Designing a nanobody against a BrnT family toxin

The binder covers a patch of a BrnT family toxin from the Terrabacteria group, where a short stretch of helix and the loop after it lie beside several strands. All structures and binding outcomes here are predictions from modelling, not measurements.

Target sequence: MEFDWDDANTEHIARHAVHPEEAEEAVTDPDRVGAPAYHAQNGERRQAITGQTEDGRLLTVILTRRDDLLRVITARDASESERRAYRR

Starting nanobody: QVQLVEYGGGSVQAGGYLRLSCVASGSIFSKLPMGWYRQAPGKERELVASISSGGYTYYADSVKGRFTISRDNAKNTVYLQMNSLKPEDTAVYYCAADGLSDPDPLYWGQGTQVTVSS

Structure prediction before any mutation:
């Protein structure tokens, strides 16, 4: 699956000390845990994925599908409840 | 709400160092991503460094190897150690906290001036 990166979403996740590479690693983690899809205020369908980076960081990544690409809306350290879900 | 106050700005010659600190009020400091931004005259505010709630860091390319961000959750404080300062580092430096509410807003300090002369 190919990702849709531009300055907007790259700079947004930098606020949370997340690099694009880390977000991609978490999303492609074989052991990732997903929450059910939901709709944002603007009607856009979104998915939350909690996964582990190569260095062992647990991230929650919010994605949307745009054509053939996955777009990262945001990425941040996983919450305590998200970590528990991942390690179950 | 989070209130942020920056300390440690000042004037220094090129090659020198400064340590900025940002003291946060509010009970949720340890759960928030924190960052340092800067704005030079005539330029847009830019992210210099950020640190996640878990202690992971990001640095702008222009400051990598020279600046270090850190946090002390017991003191509700985030620091920016600035070494090998250059005239192009001259700017107002702002501390920011990234709120966890939707939309994902930033809370800003008042800013502290850093001036690096040759």
């Amino acid at each position: 699956m190919e990702f849709d990166w531009d300055d907007a979403n790259t700079e947004h996740i930098a606020r949370h000390a997340v690099h694009p590479e880390e977000a991609e690693e978490a999303v492609t983690d074989p052991d990732r845990v997903g929450a059910p899809a939901y709709h944002a205020q603007n009607g856009e369908r979104r998915q939350a994925i909690t996964g582990q980076t190569e260095d062992g960081r647990l991230l929650t990544v919010i994605l949307t599908r745009r054509d053939d690409l996955l777009r990262v809306i945001t990425a941040r350290d996983a919450s305590e409840s998200e970590r528990r879900a991942y390690r179950r | 709400q989070v209130q942020l106050v920056e300390y440690g700005g000042g004037s220094v010659q090129a090659g020198g160092y400064l340590r900025l600190s940002c003291v946060a009020s509010g009970s949720i400091f340890s759960k928030l991503p924190m960052g340092w931004y800067r704005q030079a005259p005539g330029k847009e505010r830019e992210l210099v460094a950020s640190i996640s709630s878990g202690g992971y860091t990001y640095y702008a390319d222009s400051v990598k190897g020279r600046f270090t961000i850190s946090r002390d959750n017991a003191k509700n404080t985030v620091y920016l150690q600035m070494n090998s300062l250059k005239p192009e580092d001259t700017a107002v430096y702002y501390c920011a906290a990234d709120g966890l509410s939707d939309p994902d807003p930033l809370y800003w300090g008042q800013g502290t001036q850093v001036t690096v002369s040759s």

Numbering is sequential along each chain, not by an antibody scheme. The target's helix presents His12, Ala14, Arg15 and His16, its loop Ala17 and His19, and its strands Arg57 and Asp77. Swaps are always in the binder, and the residues they contact are the target's. Each design is made from, and compared with, the parent sequence, meaning the best so far.

1. In CDR2, Ile51 grazes Ala17 and Tyr56 rests against Arg57. Would Ile51 to Met with Tyr56 to Glu make the binder better? Prediction: Probably not; it looks far worse. Glu56 still meets Arg57 but sits near Glu22, and the hydrogen bonds from binder Ser50 to Ala17 and Ser53 to Asp77 disappear. Repulsion between the glutamates may contribute.

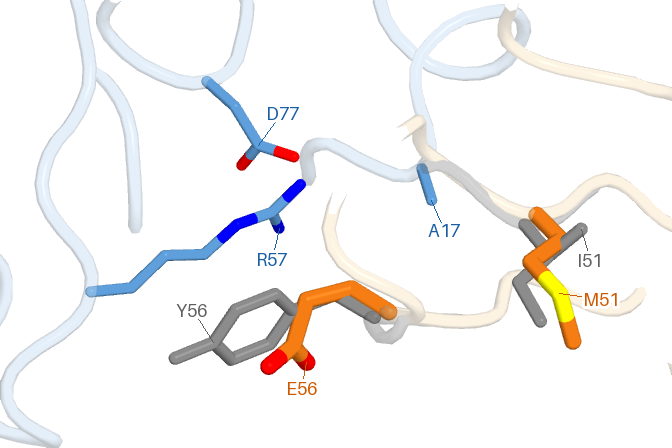
Tyr56 to Glu and Ile51 to Met near Ala17, Arg57 and Asp77, with old side chains gray, new ones orange and target residues blue. These views use one predicted model apiece and draw its polar contacts as dashes; the text goes by what most predictions agree on, which may be fewer bonds.

2. CDR2's Ser50 touches Arg15 and hydrogen-bonds to the backbone of Ala14 and Ala17, while Ser52 bonds to Asp77. Does Ser50 to Asn with Ser52 to Gly gain or lose predicted affinity? Prediction: It loses a great deal. No reliable binding pose emerges. Asparagine may be too large so near the target's backbone, and glycine has no hydroxyl for Asp77.

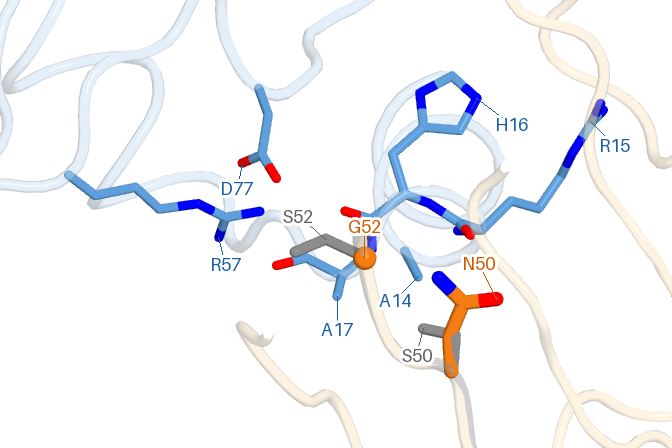
Ser50 to Asn and Ser52 to Gly, overlaid on the parent's pose near Ala14, Ala17 and Asp77.

3. Pro33 in CDR1 lies against His16, and Leu100 in CDR3 has no stable contact. What happens to binding with Pro33 to Asp and Leu100 to Pro? Prediction: It probably improves, and this becomes the parent sequence. Asp33 adds a hydrogen bond to His16, though it sits near the like-charged Asp77, and binder Ser53 and Asp98 each lose a hydrogen bond. Pro100 makes no lasting contact but might stiffen its loop, so either swap could be responsible.

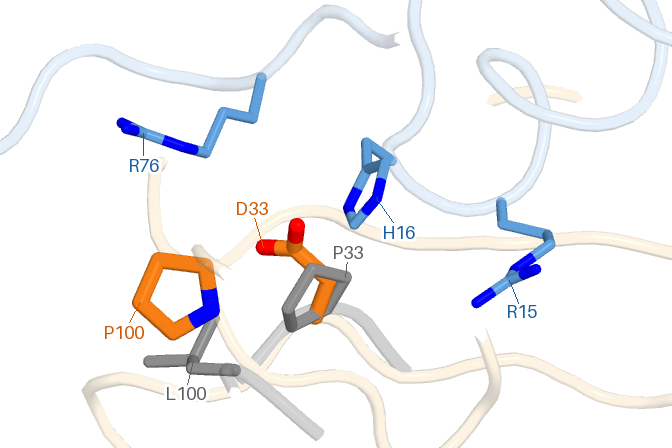
Pro33 to Asp and Leu100 to Pro near Arg15, His16 and Arg76.

4. Ser53 in CDR2 now only brushes Asp77, and Ser101 in CDR3 has no regular partner. Would Ser53 to Thr with Ser101 to Tyr help? Prediction: Probably not; it looks about unchanged, and the parent stays. Thr53 hydrogen-bonds to Asp77, Tyr101 meets Ile62 and bonds to Arg76, and the backbone of binder Asp102 bonds to Arg15. Why these additions bring no gain is unclear.

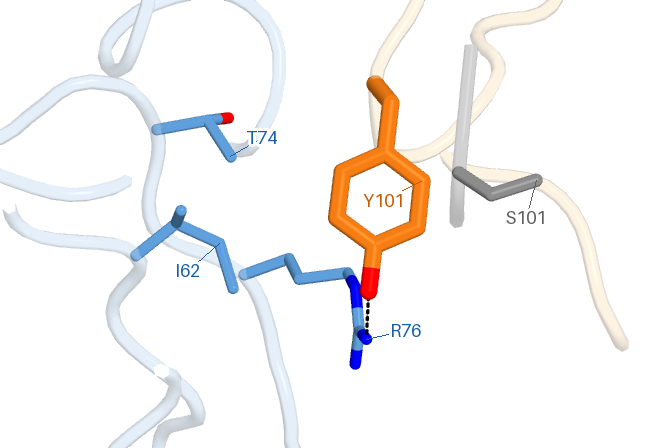
Ser101 to Tyr near Ile62, Thr74 and Arg76.

5. CDR3's Asp98 forms a salt bridge with Arg15 and touches His16, while Ser101 remains free. Does Asp98 to Phe with Ser101 to Tyr raise or lower predicted affinity? Prediction: It lowers it. Phe98 lies against Arg15, which gains a hydrogen bond from binder Tyr37, and Tyr101 finds no stable partner. Losing the salt bridge with no replacement is the likely cost.

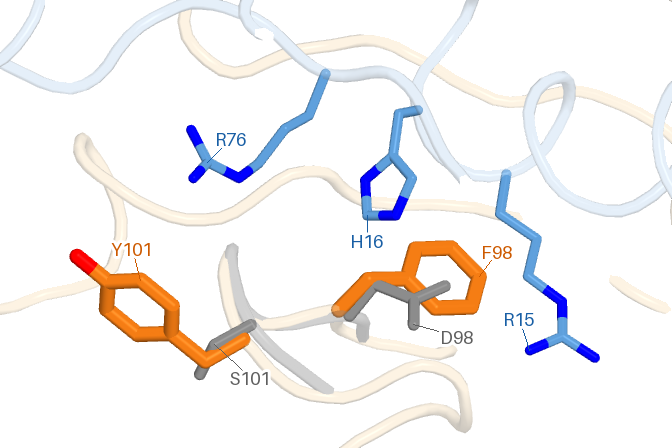
Asp98 to Phe and Ser101 to Tyr near Arg15, His16 and Arg76.

6. Asp33 hydrogen-bonds to His16, and the backbone of CDR3's Asp104 bonds to Arg15. How does binding respond to Asp33 to Phe with Asp104 to Thr? Prediction: It probably deteriorates sharply. Phe33 touches His16 without bonding, Thr104 hardly reaches Arg15, and binder Asp98 trades its packing on His16 for a hydrogen bond. Removing two acids probably suits this arginine and histidine patch poorly.

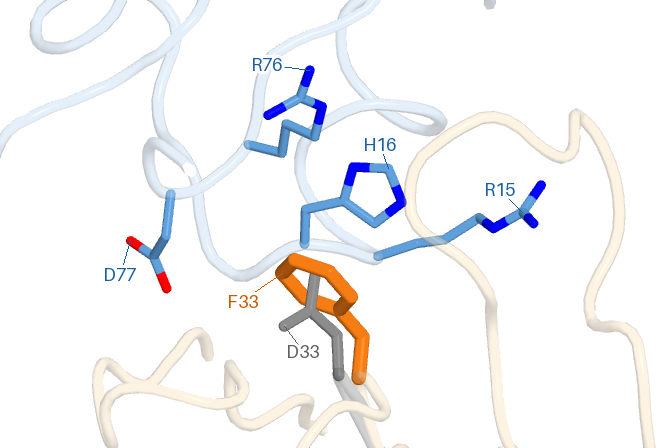
Asp33 to Phe near Arg15, His16, Arg76 and Asp77.

7. Ser52 bonds to Asp77, and Tyr56 leans on Arg57. Would Ser52 to Arg with Tyr56 to Arg improve the binder? Prediction: Probably not; it looks much worse. The model cannot place the binder with confidence. Arginine may crowd the space serine filled, and at position 56 it would face the target's positive Arg57.

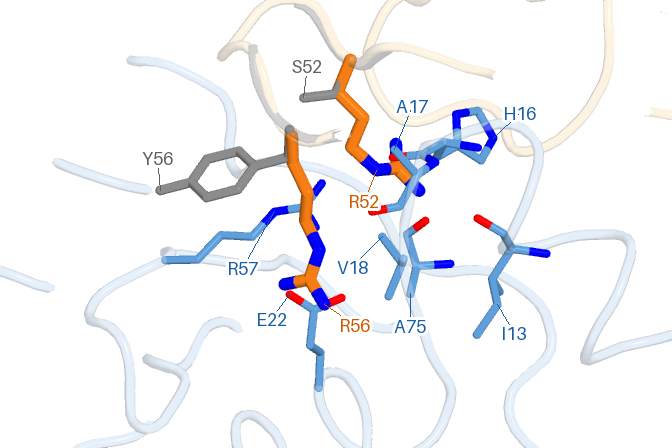
Ser52 to Arg and Tyr56 to Arg, overlaid on the parent's pose near His16, Glu22 and Arg57.

8. CDR2's Tyr58 covers Ala14, Ala17 and His19, while Pro100 has no firm contact. Is Tyr58 to Glu with Pro100 to Leu expected to gain or lose affinity? Prediction: It loses heavily. No dependable pose is found. The starting design tolerated Leu100, so suspicion falls on replacing a ring with a charge over two nonpolar alanines.

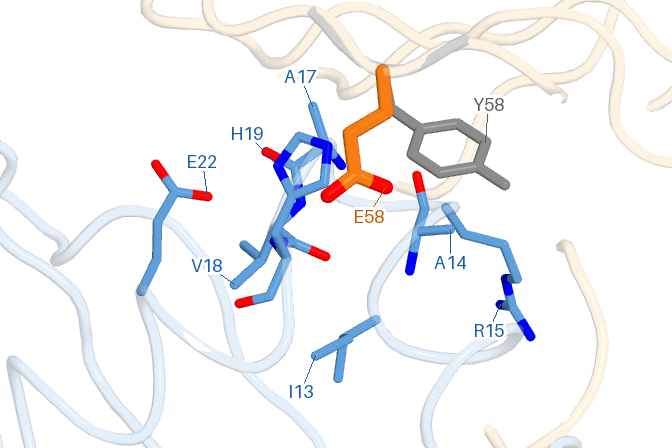
Tyr58 to Glu, overlaid on the parent's pose near Ala14, Ala17 and His19.

9. Ile51 skims Ala17, and Tyr56 sits against Arg57. What becomes of binding with Ile51 to Val and Tyr56 to Met? Prediction: It probably weakens greatly. Val51 loses its faint contact, while Met56 still reaches Arg57. These small changes do not explain the drop, though a flat ring may suit arginine better than a flexible chain does.

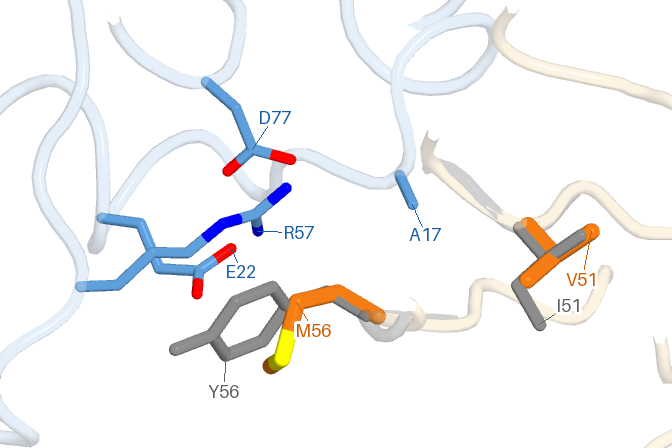
Tyr56 to Met and Ile51 to Val near Ala17, Glu22, Arg57 and Asp77.

10. Asp98 pairs with Arg15 and touches His16, while CDR3's Leu106 no longer holds any contact. Would Asp98 to Phe with Leu106 to Glu make a better binder? Prediction: Probably, yes, and this becomes the parent sequence. Phe98 lies against Arg15, Glu106 supplies a new salt bridge to it, and binder Asp104 gains a bond to His12 and contact with His16. Comparison with design 5 suggests that the ring pays off when another acid takes over the charge pairing.

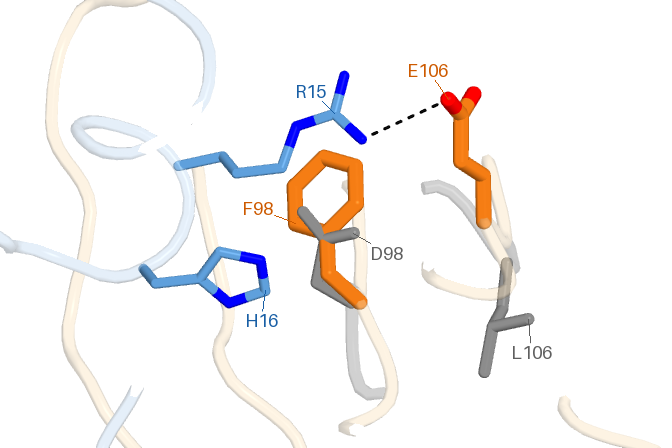
Asp98 to Phe and Leu106 to Glu near Arg15 and His16.

11. Ser52 bonds to Asp77, and Asp104 now bonds to both His12 and His16. Does predicted affinity rise or fall with Ser52 to Pro and Asp104 to Leu? Prediction: It falls steeply. The binder has no convincing placement. Neither new side chain can hydrogen-bond, which probably costs anchors at two separate spots.

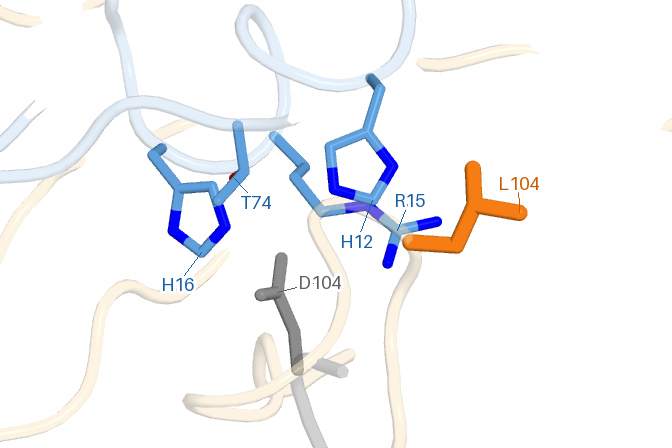
Asp104 to Leu, overlaid on the parent's pose near His12, Arg15 and His16.

12. Asp33 bonds to His16, and Tyr56 contacts Arg57. What happens to binding with Asp33 to Gln and Tyr56 to Glu? Prediction: It probably deteriorates badly. The pose becomes uncertain. Glutamine is longer than aspartate and uncharged, but Glu56 also featured in the decline of design 1, so Gln33 may not be to blame.

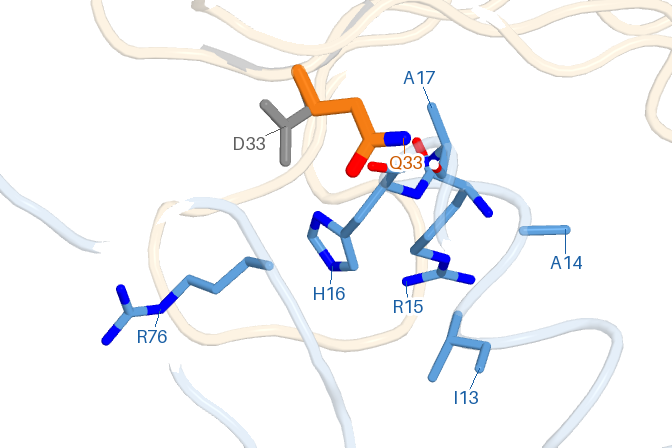
Asp33 to Gln, overlaid on the parent's pose near Arg15, His16 and Arg76.

13. Tyr58 spans Ala14, Ala17 and His19, and Phe98 rests on Arg15. Would Tyr58 to Ser with Phe98 to His be an improvement? Prediction: Probably not; it looks far worse. No trustworthy complex is modelled. Serine is likely too small to cover tyrosine's patch, and histidine offers Arg15 a smaller, more polar ring.

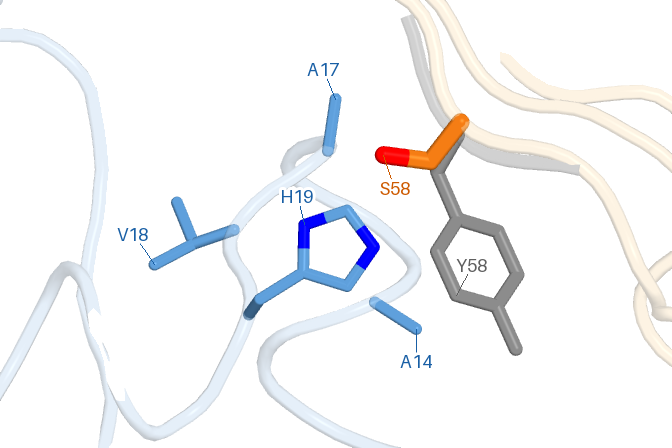
Tyr58 to Ser, overlaid on the parent's pose near Ala14, Ala17 and His19.

14. Lys31 in CDR1 has no lasting contact, and Ser53 just reaches Asp77. Does Lys31 to Arg with Ser53 to Thr gain or lose predicted affinity? Prediction: Neither, so the parent stays. Both new residues behave like the old, although binder Asp33 no longer sits close to Asp77. These conservative swaps probably lie too near the edge to matter.

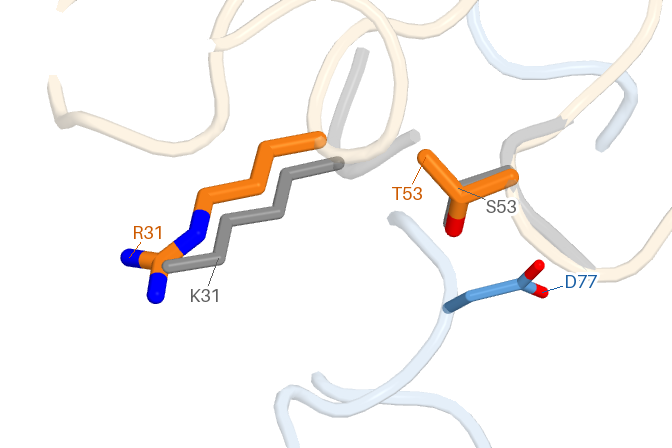
Ser53 to Thr and Lys31 to Arg, shown with Asp77.

15. Tyr58 lies over Ala14, Ala17 and His19, while CDR3's Asp102 now bonds to Tyr38, forms a salt bridge with Arg46 and touches Ile62. How does binding fare with Tyr58 to Leu and Asp102 to Gln? Prediction: It probably suffers greatly. The model settles on no clear pose. Leucine lacks the flat ring and glutamine the charge for Arg46, and either loss could matter.

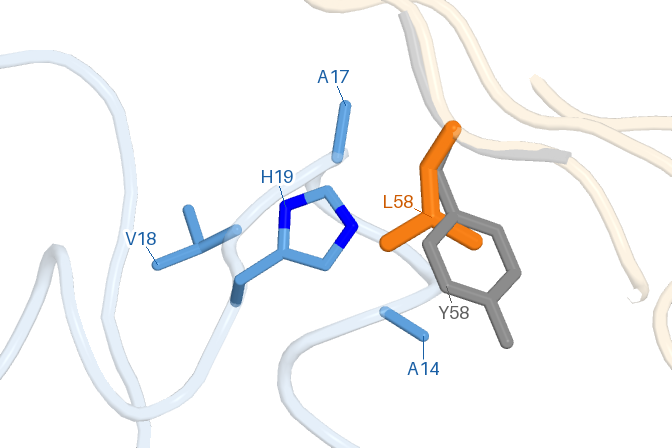
Tyr58 to Leu, overlaid on the parent's pose near Ala14, Ala17 and His19.

16. Tyr56 meets Arg57, and Tyr58 meets Ala14, Ala17 and His19. Would Tyr56 to Phe with Tyr58 to Arg make the binder better? Prediction: Probably not; it looks much worse. No well-supported pose results. Phenylalanine keeps the ring, so the charged Arg58 is the likelier cause, though the missing hydroxyl at position 56 may also count.

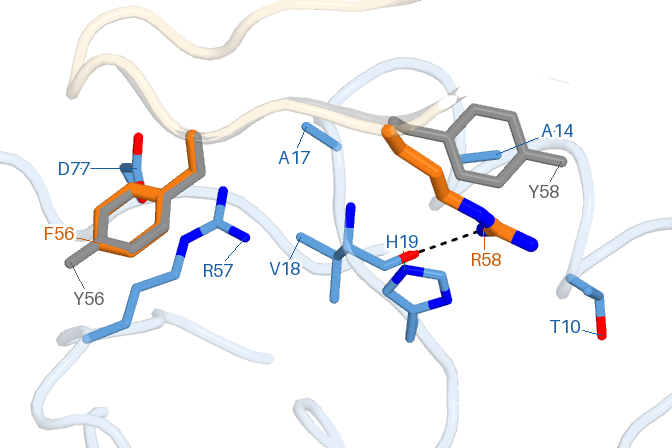
Tyr58 to Arg and Tyr56 to Phe near Ala14, Ala17, His19 and Arg57.

The best overall is design 10, which carries Pro33 to Asp, Asp98 to Phe, Leu100 to Pro and Leu106 to Glu. It is predicted to bind far better than the starting nanobody, with a confidently modelled interface in which Pro100 now touches Arg76 and bonds to it through the backbone.

Final sequence: QVQLVEYGGGSVQAGGYLRLSCVASGSIFSKLDMGWYRQAPGKERELVASISSGGYTYYADSVKGRFTISRDNAKNTVYLQMNSLKPEDTAVYYCAAFGPSDPDPEYWGQGTQVTVSS

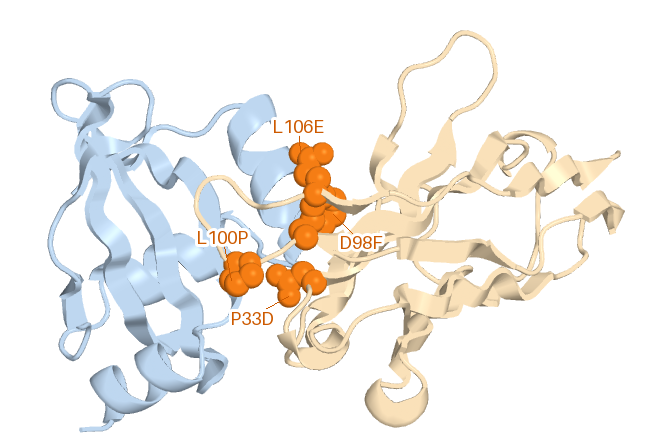
The final complex, with the target pale blue, the binder pale orange and side chains that differ from the start as orange spheres.

Against this target, the predictions favor acidic binder residues facing its histidines and arginines: Asp33 at His16, Asp104 at His12 and His16, Asp102 at Arg46, and Glu106 at Arg15, with Phe98 alongside. In CDR2 they favor small hydroxyl side chains, Ser50 for the backbone of Ala14 and Ala17 and Ser52 for Asp77, together with Tyr56 on Arg57 and Tyr58 over Ala14, Ala17 and His19. Binder positions 31 and 53 appear to tolerate conservative change.

The predictions argue against replacing those tyrosines or serines, removing the acids that face the histidines, or leaving Arg15 without a negative partner. Because every swap came paired with another, these preferences for individual positions remain inferences.